The target is the bacterial toxin ParE1/3/4.

Target sequence: MQVKWLKKALQNLDAEAEYIAEKDPAAARTVVQRIVNSISLLPETPTLGRPGRIPGTRELIVVDTRYIVPYRVRPRLRRIEILRIFHSSRRPPNRW

Starting nanobody, numbered sequentially along the chain: QVQLVESGGGLVQAGGSLRLSCVVSGSVSYIFLMGWYRQAPGKQRELVAAIRSSGGTNYVDSVKGRFTISKDNAKKTVYLQMNSLKPEDTADYFCNLLALGNRLLDVWGQGTQVTVSS

In silico complex, binder last:
């Protein structure tokens, strides 16, 4: 399976990296590494995340961070779609 | 393959100036952070300056007011303008890229030596 990042998910990651790096570039590197490395596990274990609050989605909890990654498995397309990246203190959207 | 190539180092007298360049070659989808680090003999590598995707910048206190990091997105190049150089600035200077391609890219250049004589 391949990982496809939706544009909004890339924008979410960039905004988080920017926010953290303003005060601590080393922390930003660590957080980006943890998020992307956790996502890289999904091709081999698509059910790693819990069932999502939005039907048809799952949510990956990024270990040692407060980040949640909504994603969707497309088995016939052999694809994992990364929909968003959220900090757990933020309200998720109604739709992806 | 993504590579970083630094240039612009050399020998300079205290009080002088140098401009380092770092060219990103290869394909990247998204750049989160670029920066300059330095390592003097027997010391750990330390951040000197970083430039964020927004264009905002960070500097270590010892270089504030003397060094300026900038970028040229069209040329995929990041610069470090180093003014009022001191012998304490003598080190190997390394460029770093944090980016996303098909996977996470955390890439370092080969380094360029800066030597400041008193």
């Amino acid at each position: 399976m391949q990982v496809k990042w939706l544009k909004k998910a890339l924008q979410n990651l960039d905004a988080e990296a920017e926010y953290i790096a303003e005060k601590d570039p080393a922390a930003a590197r660590t957080v980006v590494q943890r998020i992307v490395n956790s996502i890289s596990l999904l091709p081999e274990t698509p059910t790693l995340g819990r069932p999502g609050r939005i039907p048809g989605t799952r949510e990956l909890i990024v270990v040692d961070t407060r980040y949640i990654v909504p994603y969707r498995v497309r088995p016939r397309l052999r694809r994992i779609e990364i929909l968003r990246i959220f900090h757990s203190s933020r309200r998720p959207p109604n739709r992806w | 393959q993504v590579q970083l190539v630094e240039s612009g180092g050399g020998l300079v007298q205290a009080g002088g100036s140098l401009r380092l360049s770092c060219v990103v070659s290869g394909s990247v989808s998204y750049i989160f952070l670029m920066g300059w680090y330095r390592q003097a003999p027997g010391k750990q590598r330390e951040l000197v300056a970083a430039i964020r995707s927004s264009g905002g910048t960070n500097y270590v206190d010892s270089v504030k007011g003397r060094f300026t990091i900038s970028k040229d997105n069209a040329k995929k190049t990041v610069y470090l303008q180093m003014n009022s150089l001191k012998p304490e600035d003598t080190a190997d200077y390394f460029c770093n890229l944090l980016a996303l391609g098909n996977r996470l890219l955390d890439v370092w250049g080969q380094g360029t030596q800066v030597t400041v004589s008193s």

All structures and binding effects described here are predicted by computation; none was measured in a laboratory.

## Step 1: L98W

What happens when L98W enlarges a leucine in the binder's CDR3 to tryptophan?

Result: Predicted affinity decreases sharply, and the starting design remains the running best. W98 keeps the leucine's contacts with target R29 and V32 and adds A17 and A28. However, binder F32 loses target V32, and binder D106 loses its hydrogen bond to target Q33. In this setting, the ring may crowd its neighbours.

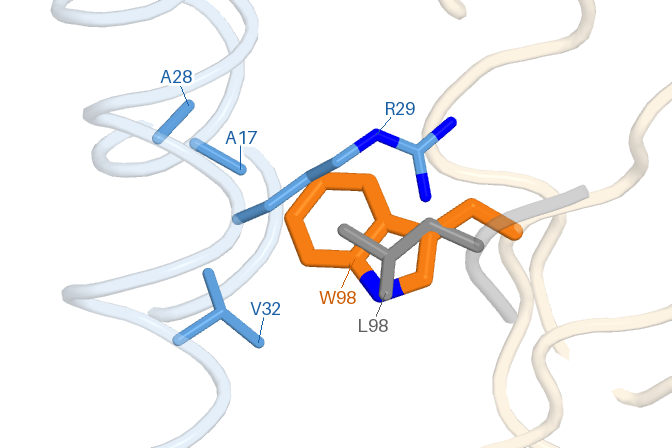
L98W, with the old side chain gray, the new one orange, and target A17, A28, R29 and V32 blue. Each close-up shows one of several predicted models, with close polar atoms joined by dashes; the discussion ignores those that don't recur across predictions.

## Step 2: S53D

How does CDR2 respond to the negative charge of S53D?

Result: Predicted affinity decreases, so serine stays. S53 hydrogen-bonds to target D14, whereas aspartate only grazes it, probably because the two acids repel. Binder Y30 also loses its hold on D14, and binder R52 its salt bridge to target E18.

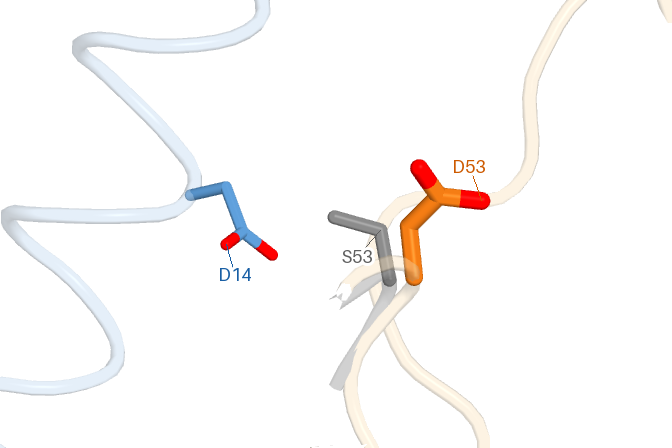
S53D beside target D14, with the old binder overlaid on the new pose.

## Step 3: R52N/D106Y

What if R52N/D106Y removes a charge from both CDR2 and CDR3?

Result: A large decrease in predicted affinity rules out the pair. Binder R52 and D106 form salt bridges with target E18 and R29 respectively, which neutral replacements cannot do. That may be the cause, but the variant cannot be placed reliably, and neither mutation can be singled out.

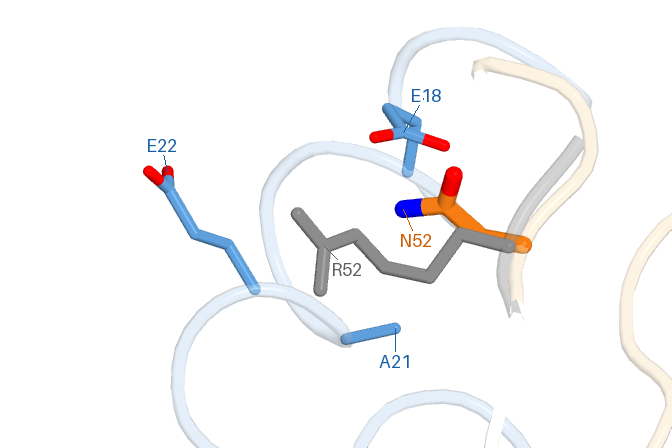
R52N near target E18, A21 and E22, with the variant overlaid on the earlier pose.

## Step 4: F32I

What does F32I do by trading an aromatic ring in CDR1 for a branched hydrocarbon?

Result: Predicted affinity is essentially unchanged, and the running best keeps F32. Isoleucine gives up target D14 but still rests against L13 and V32, suggesting that covering these hydrophobic residues matters more than having a ring.

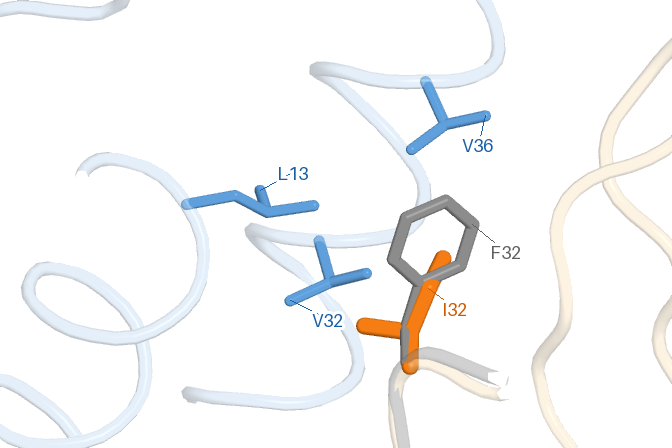
F32I with target L13, V32 and V36, the old binder overlaid on the new pose.

## Step 5: F32T

And if F32T puts a small, polar threonine there?

Result: Predicted affinity decreases steeply, and the mutation is dropped. Threonine loses target L13 and V32 and merely brushes D14 and A17. It seems too short and polar to cover the patch that phenylalanine and isoleucine both reach.

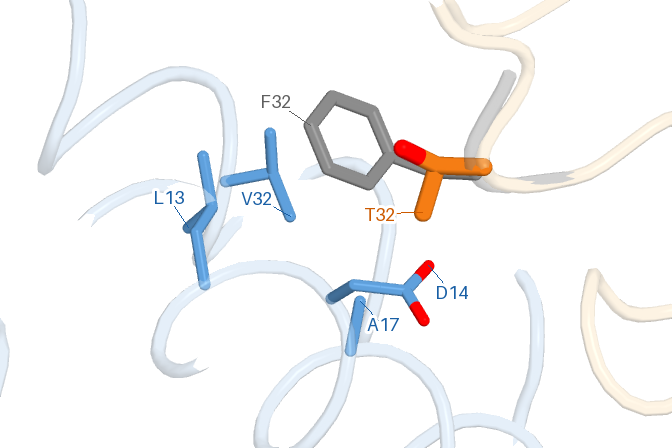
F32T among target L13, D14, A17 and V32.

## Step 6: S54N/L98P

What comes of S54N/L98P, with an amide in CDR2 and a proline in CDR3?

Result: The pair greatly decreases predicted affinity and is discarded. N54 preserves the hydrogen bond to target E18 and adds packing there. P98, though, loses target V32 and hardly reaches R29. Proline, which also constrains the backbone, is the likelier cause, although its effect is not isolated.

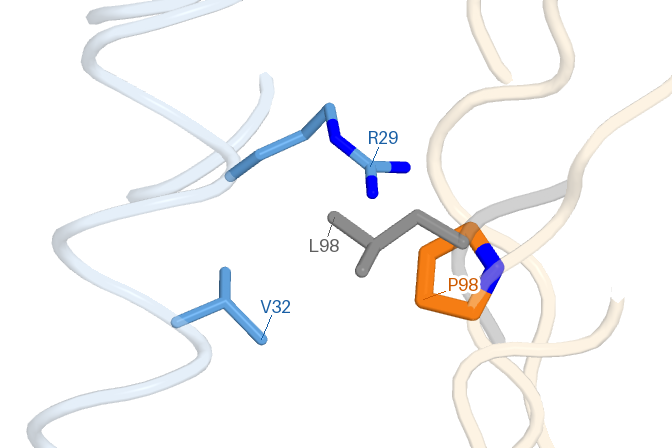
L98P beside target R29 and V32.

## Step 7: L98R

How does the binder fare when L98R makes this CDR3 position positive?

Result: Predicted affinity decreases sharply, so leucine stays. No trustworthy pose emerges, but the leucine's partners suggest a reason: arginine would bring a like charge to target R29 and a charged group to hydrophobic V32.

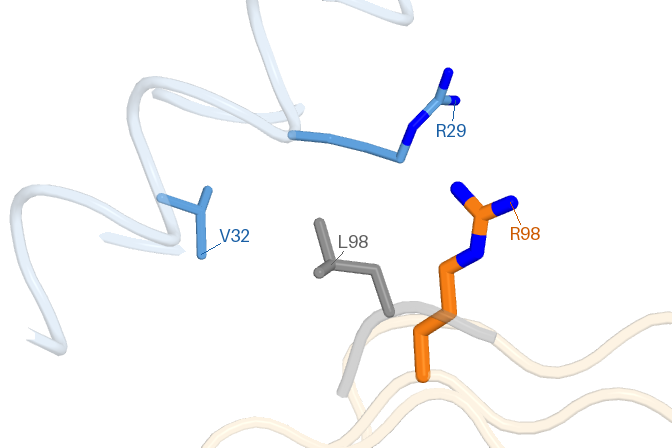
L98R with target R29 and V32.

## Step 8: S53R/L100N

What follows from S53R/L100N, an arginine in CDR2 and an asparagine in CDR3?

Result: There is a large decrease in predicted affinity, and neither is kept. R53 turns the hydrogen bond with target D14 into a salt bridge, while N100 retains target W5 and adds L10. Binder Y30 loses its hydrogen bond to D14, but that also happens with F32I at no clear cost. The contacts do not explain this outcome.

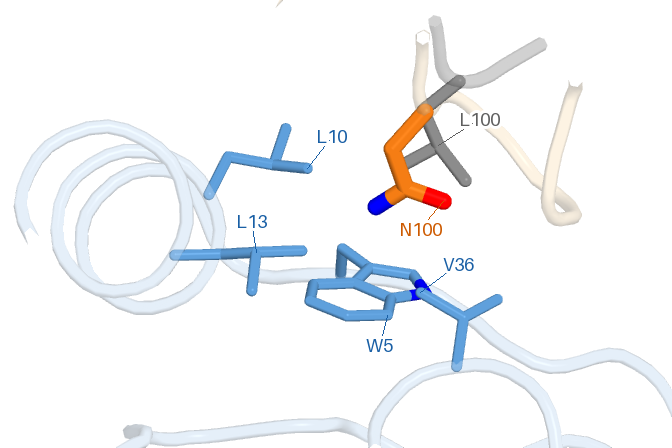
L100N among target W5, L10, L13 and V36.

## Step 9: N96G

What happens when N96G removes a side chain at the base of CDR3?

Result: Predicted affinity decreases, and N96 is retained. The asparagine hydrogen-bonds to target R29, while glycine makes no lasting contact. The missing bond, perhaps with a looser loop, could account for the loss.

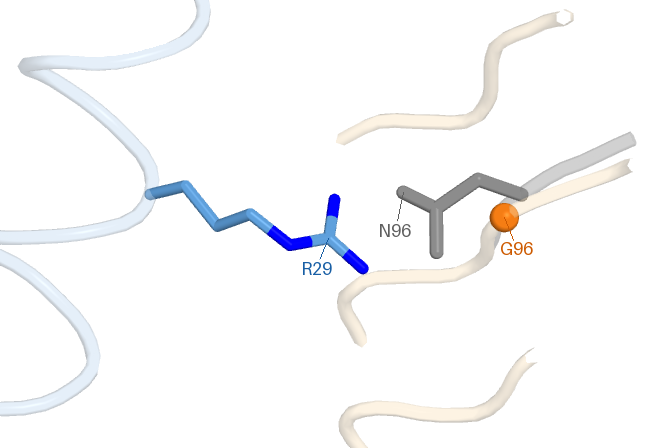
N96G beside target R29.

## Step 10: N58S/L98N

What about N58S/L98N, which shortens a CDR2 side chain and makes a CDR3 leucine polar?

Result: Predicted affinity decreases greatly, leaving the running best as it is. N58 hydrogen-bonds to the backbone of target A21 and E22 and lies against P25. Serine may fall short of these, and asparagine at 98 may suit target V32 poorly, but the variant's pose is too uncertain to tell.

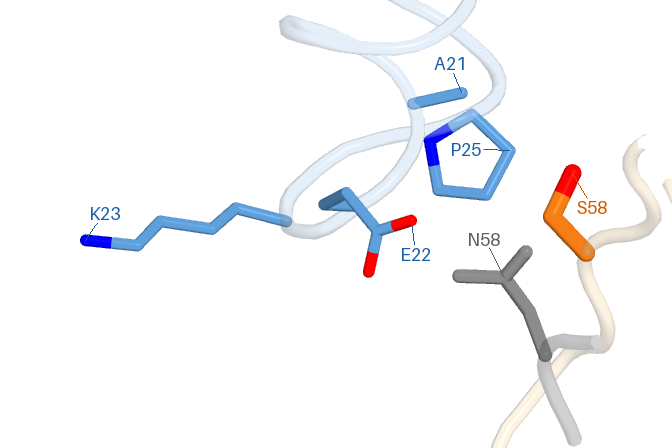
N58S near target A21, E22, K23 and P25.

## Step 11: G56S

What happens when G56S gives a CDR2 glycine a small polar side chain?

Result: Predicted affinity increases, and G56S enters the running best. Where glycine has no steady partner, serine sits against target E18 and hydrogen-bonds to it. A hydroxyl suits that carboxylate, apparently enough to outweigh binder R52 losing both its E18 salt bridge and its contact with target A21.

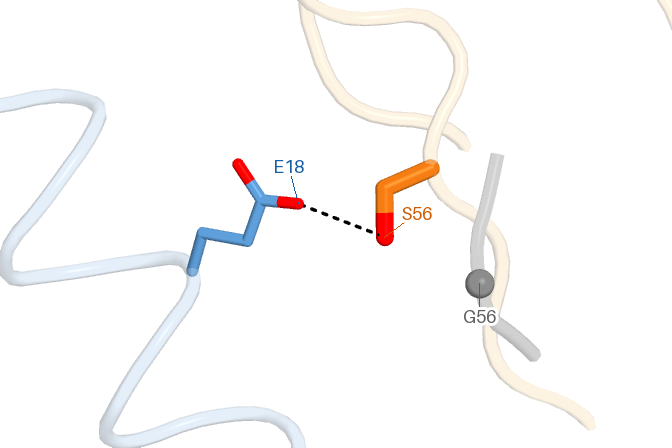
G56S beside target E18.

## Step 12: F32L

With S56 in place, what does a leucine in CDR1, F32L, do?

Result: The mutation decreases predicted affinity and is set aside. In the running best, F32 touches target L10, L13, V32 and V36; leucine holds only L13. Since isoleucine is tolerated in the starting design, shape may matter here along with hydrophobicity.

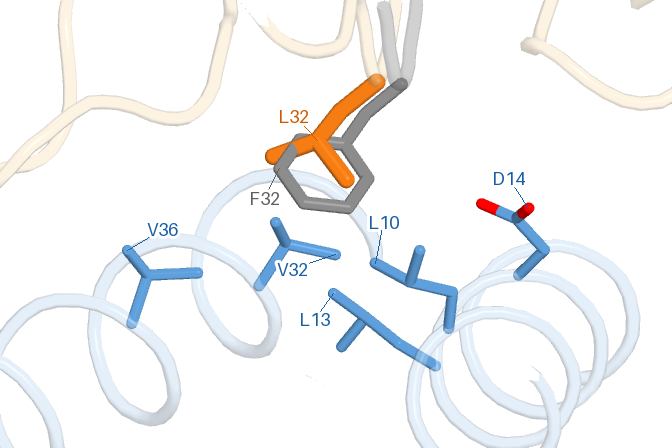
F32L among target L10, L13, D14, V32 and V36.

## Step 13: Y30L

What if Y30L swaps a CDR1 tyrosine for leucine?

Result: Predicted affinity decreases, so the running best keeps Y30. Leucine still touches target D14 but cannot hydrogen-bond to it and no longer reaches L10. Binder F32 also trades target L10 and V36 for D14 and A17. In this setting, the new contacts apparently fail to repay the losses.

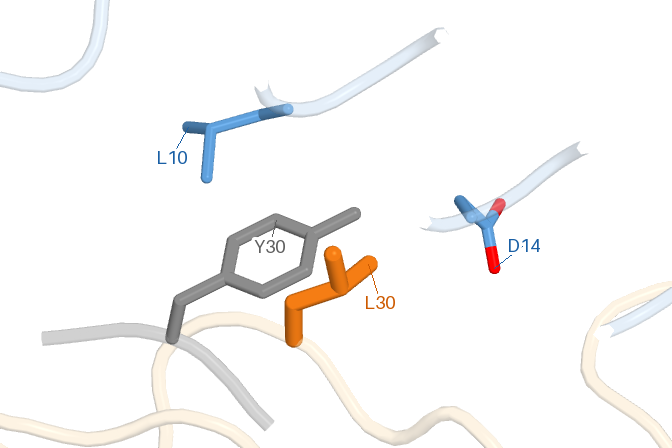
Y30L with target L10 and D14.

## Step 14: F32L/D106R

How does F32L/D106R fare, pairing the CDR1 leucine with a charge reversal in CDR3?

Result: Predicted affinity decreases steeply, and both are dropped. The model finds no dependable pose. F32L alone costs less, which suggests that D106R adds to the damage, plausibly by replacing the salt bridge to target R29 with repulsion.

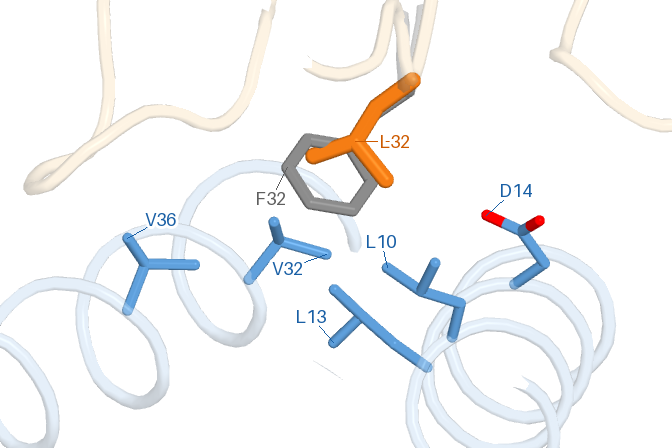
F32L with target L10, L13, D14, V32 and V36.

## Step 15: R52I/N58Y

What happens when R52I/N58Y makes CDR2 more hydrophobic?

Result: A decrease in predicted affinity leaves the running best unchanged. I52 rests on target E18 as arginine does. Y58 contacts target A21, E22 and P25 but gives up the hydrogen bond to the A21 backbone. Broader packing may not replace that bond, though either mutation could be responsible.

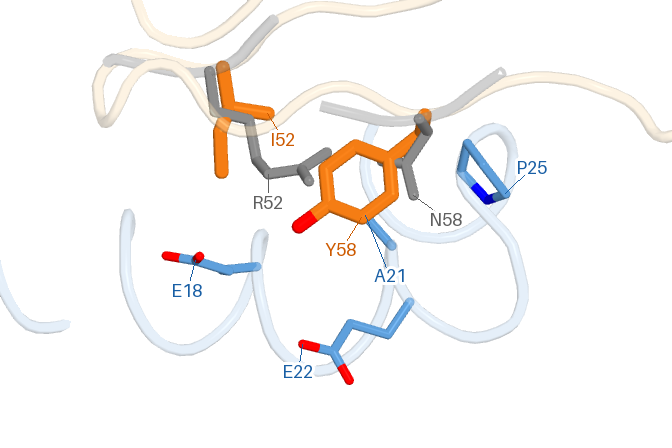
R52I/N58Y near target E18, A21, E22 and P25.

## Step 16: L100H/D106N

What does L100H/D106N do by adding a polar ring to CDR3 and neutralizing its acid?

Result: Predicted affinity decreases, and neither mutation is carried forward. H100 exchanges packing against target W5 for a hydrogen bond and touches V3 and V36. N106 hydrogen-bonds to target R29 but loses the salt bridge and the bond to Q33. Binder Y30 and S54 also lose hydrogen bonds, so the cost may be spread across the interface.

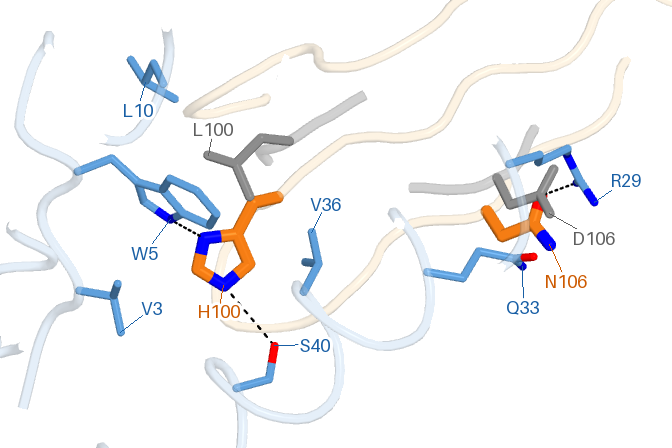
L100H/D106N with target residues including V3, W5, R29, Q33 and V36.

## Step 17: R52Y

How does CDR2 respond when R52Y replaces arginine with an aromatic side chain?

Result: Predicted affinity holds about level, and R52 stays. Tyrosine keeps the contact with target E18 and adds A21, while binder S56 stops packing against E18. R52 has no salt bridge in this running best, which may be why its charge is dispensable here.

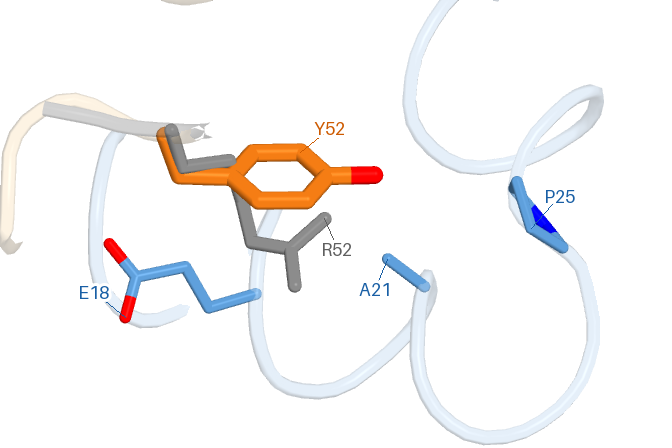
R52Y beside target E18, A21 and P25.

## Step 18: Y30L/L98W

What comes of Y30L/L98W, with a leucine in CDR1 and a tryptophan in CDR3?

Result: Predicted affinity increases, and both join the running best, although each decreases it when tried singly. The binder shifts its pose. L30 lies against target L13 and D14, giving up the tyrosine's L10 contact and D14 hydrogen bond, while W98 keeps target R29 and V32.

Binder S29 picks up target L10, binder F32 trades L10 and V36 for A17, and binder R52 regains its salt bridge to target E18. The smaller residue at 30 may permit a pose that accommodates tryptophan. S56 could also contribute, since it is absent when L98W is tried alone.

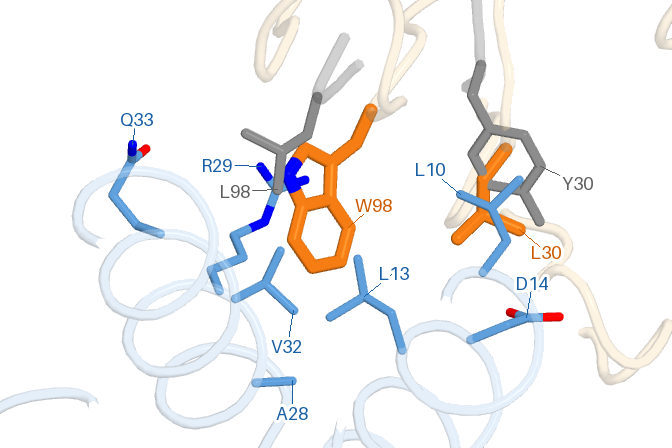
Y30L/L98W with target L10, L13, D14, A28, R29, V32 and Q33.

## What the target wants

The overall best design carries Y30L/G56S/L98W, with a confidently modelled interface and a large increase in predicted affinity over the start.

Final sequence: QVQLVESGGGLVQAGGSLRLSCVVSGSVSLIFLMGWYRQAPGKQRELVAAIRSSGSTNYVDSVKGRFTISKDNAKKTVYLQMNSLKPEDTADYFCNLWALGNRLLDVWGQGTQVTVSS

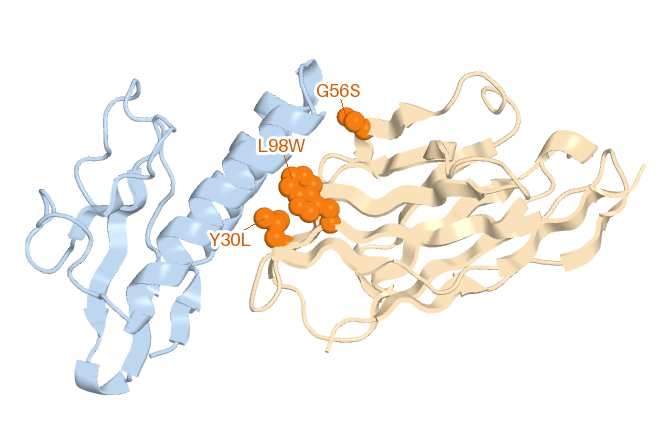
The whole final complex, with the target pale blue, the binder pale orange and the side chains changed by Y30L/G56S/L98W as orange spheres.

The predictions favor hydrophobic cover over the target's helices around L13 and V32. Binder position 32 does best with phenylalanine or isoleucine, and 98 with leucine, or with tryptophan when L30 and S56 accompany it. In the final design, binder L100 and L104 extend this cover to target W5, Q33 and V36.

Around that patch, they favor matched polar partners: serine at binder 53 for target D14, small hydrogen-bond donors at 54 and 56 near target E18, and N96 and an acidic D106 near target R29. The support for S56 and N96 comes from their single mutations, as neither shows a steady contact in the final pose. Position 52 tolerates tyrosine where arginine makes no salt bridge.

The predictions disfavor like charges facing target D14 or R29, and polar side chains at binder 32 or 98. Extra contacts alone do not ensure higher predicted affinity, and positions 30 and 98 are best judged together.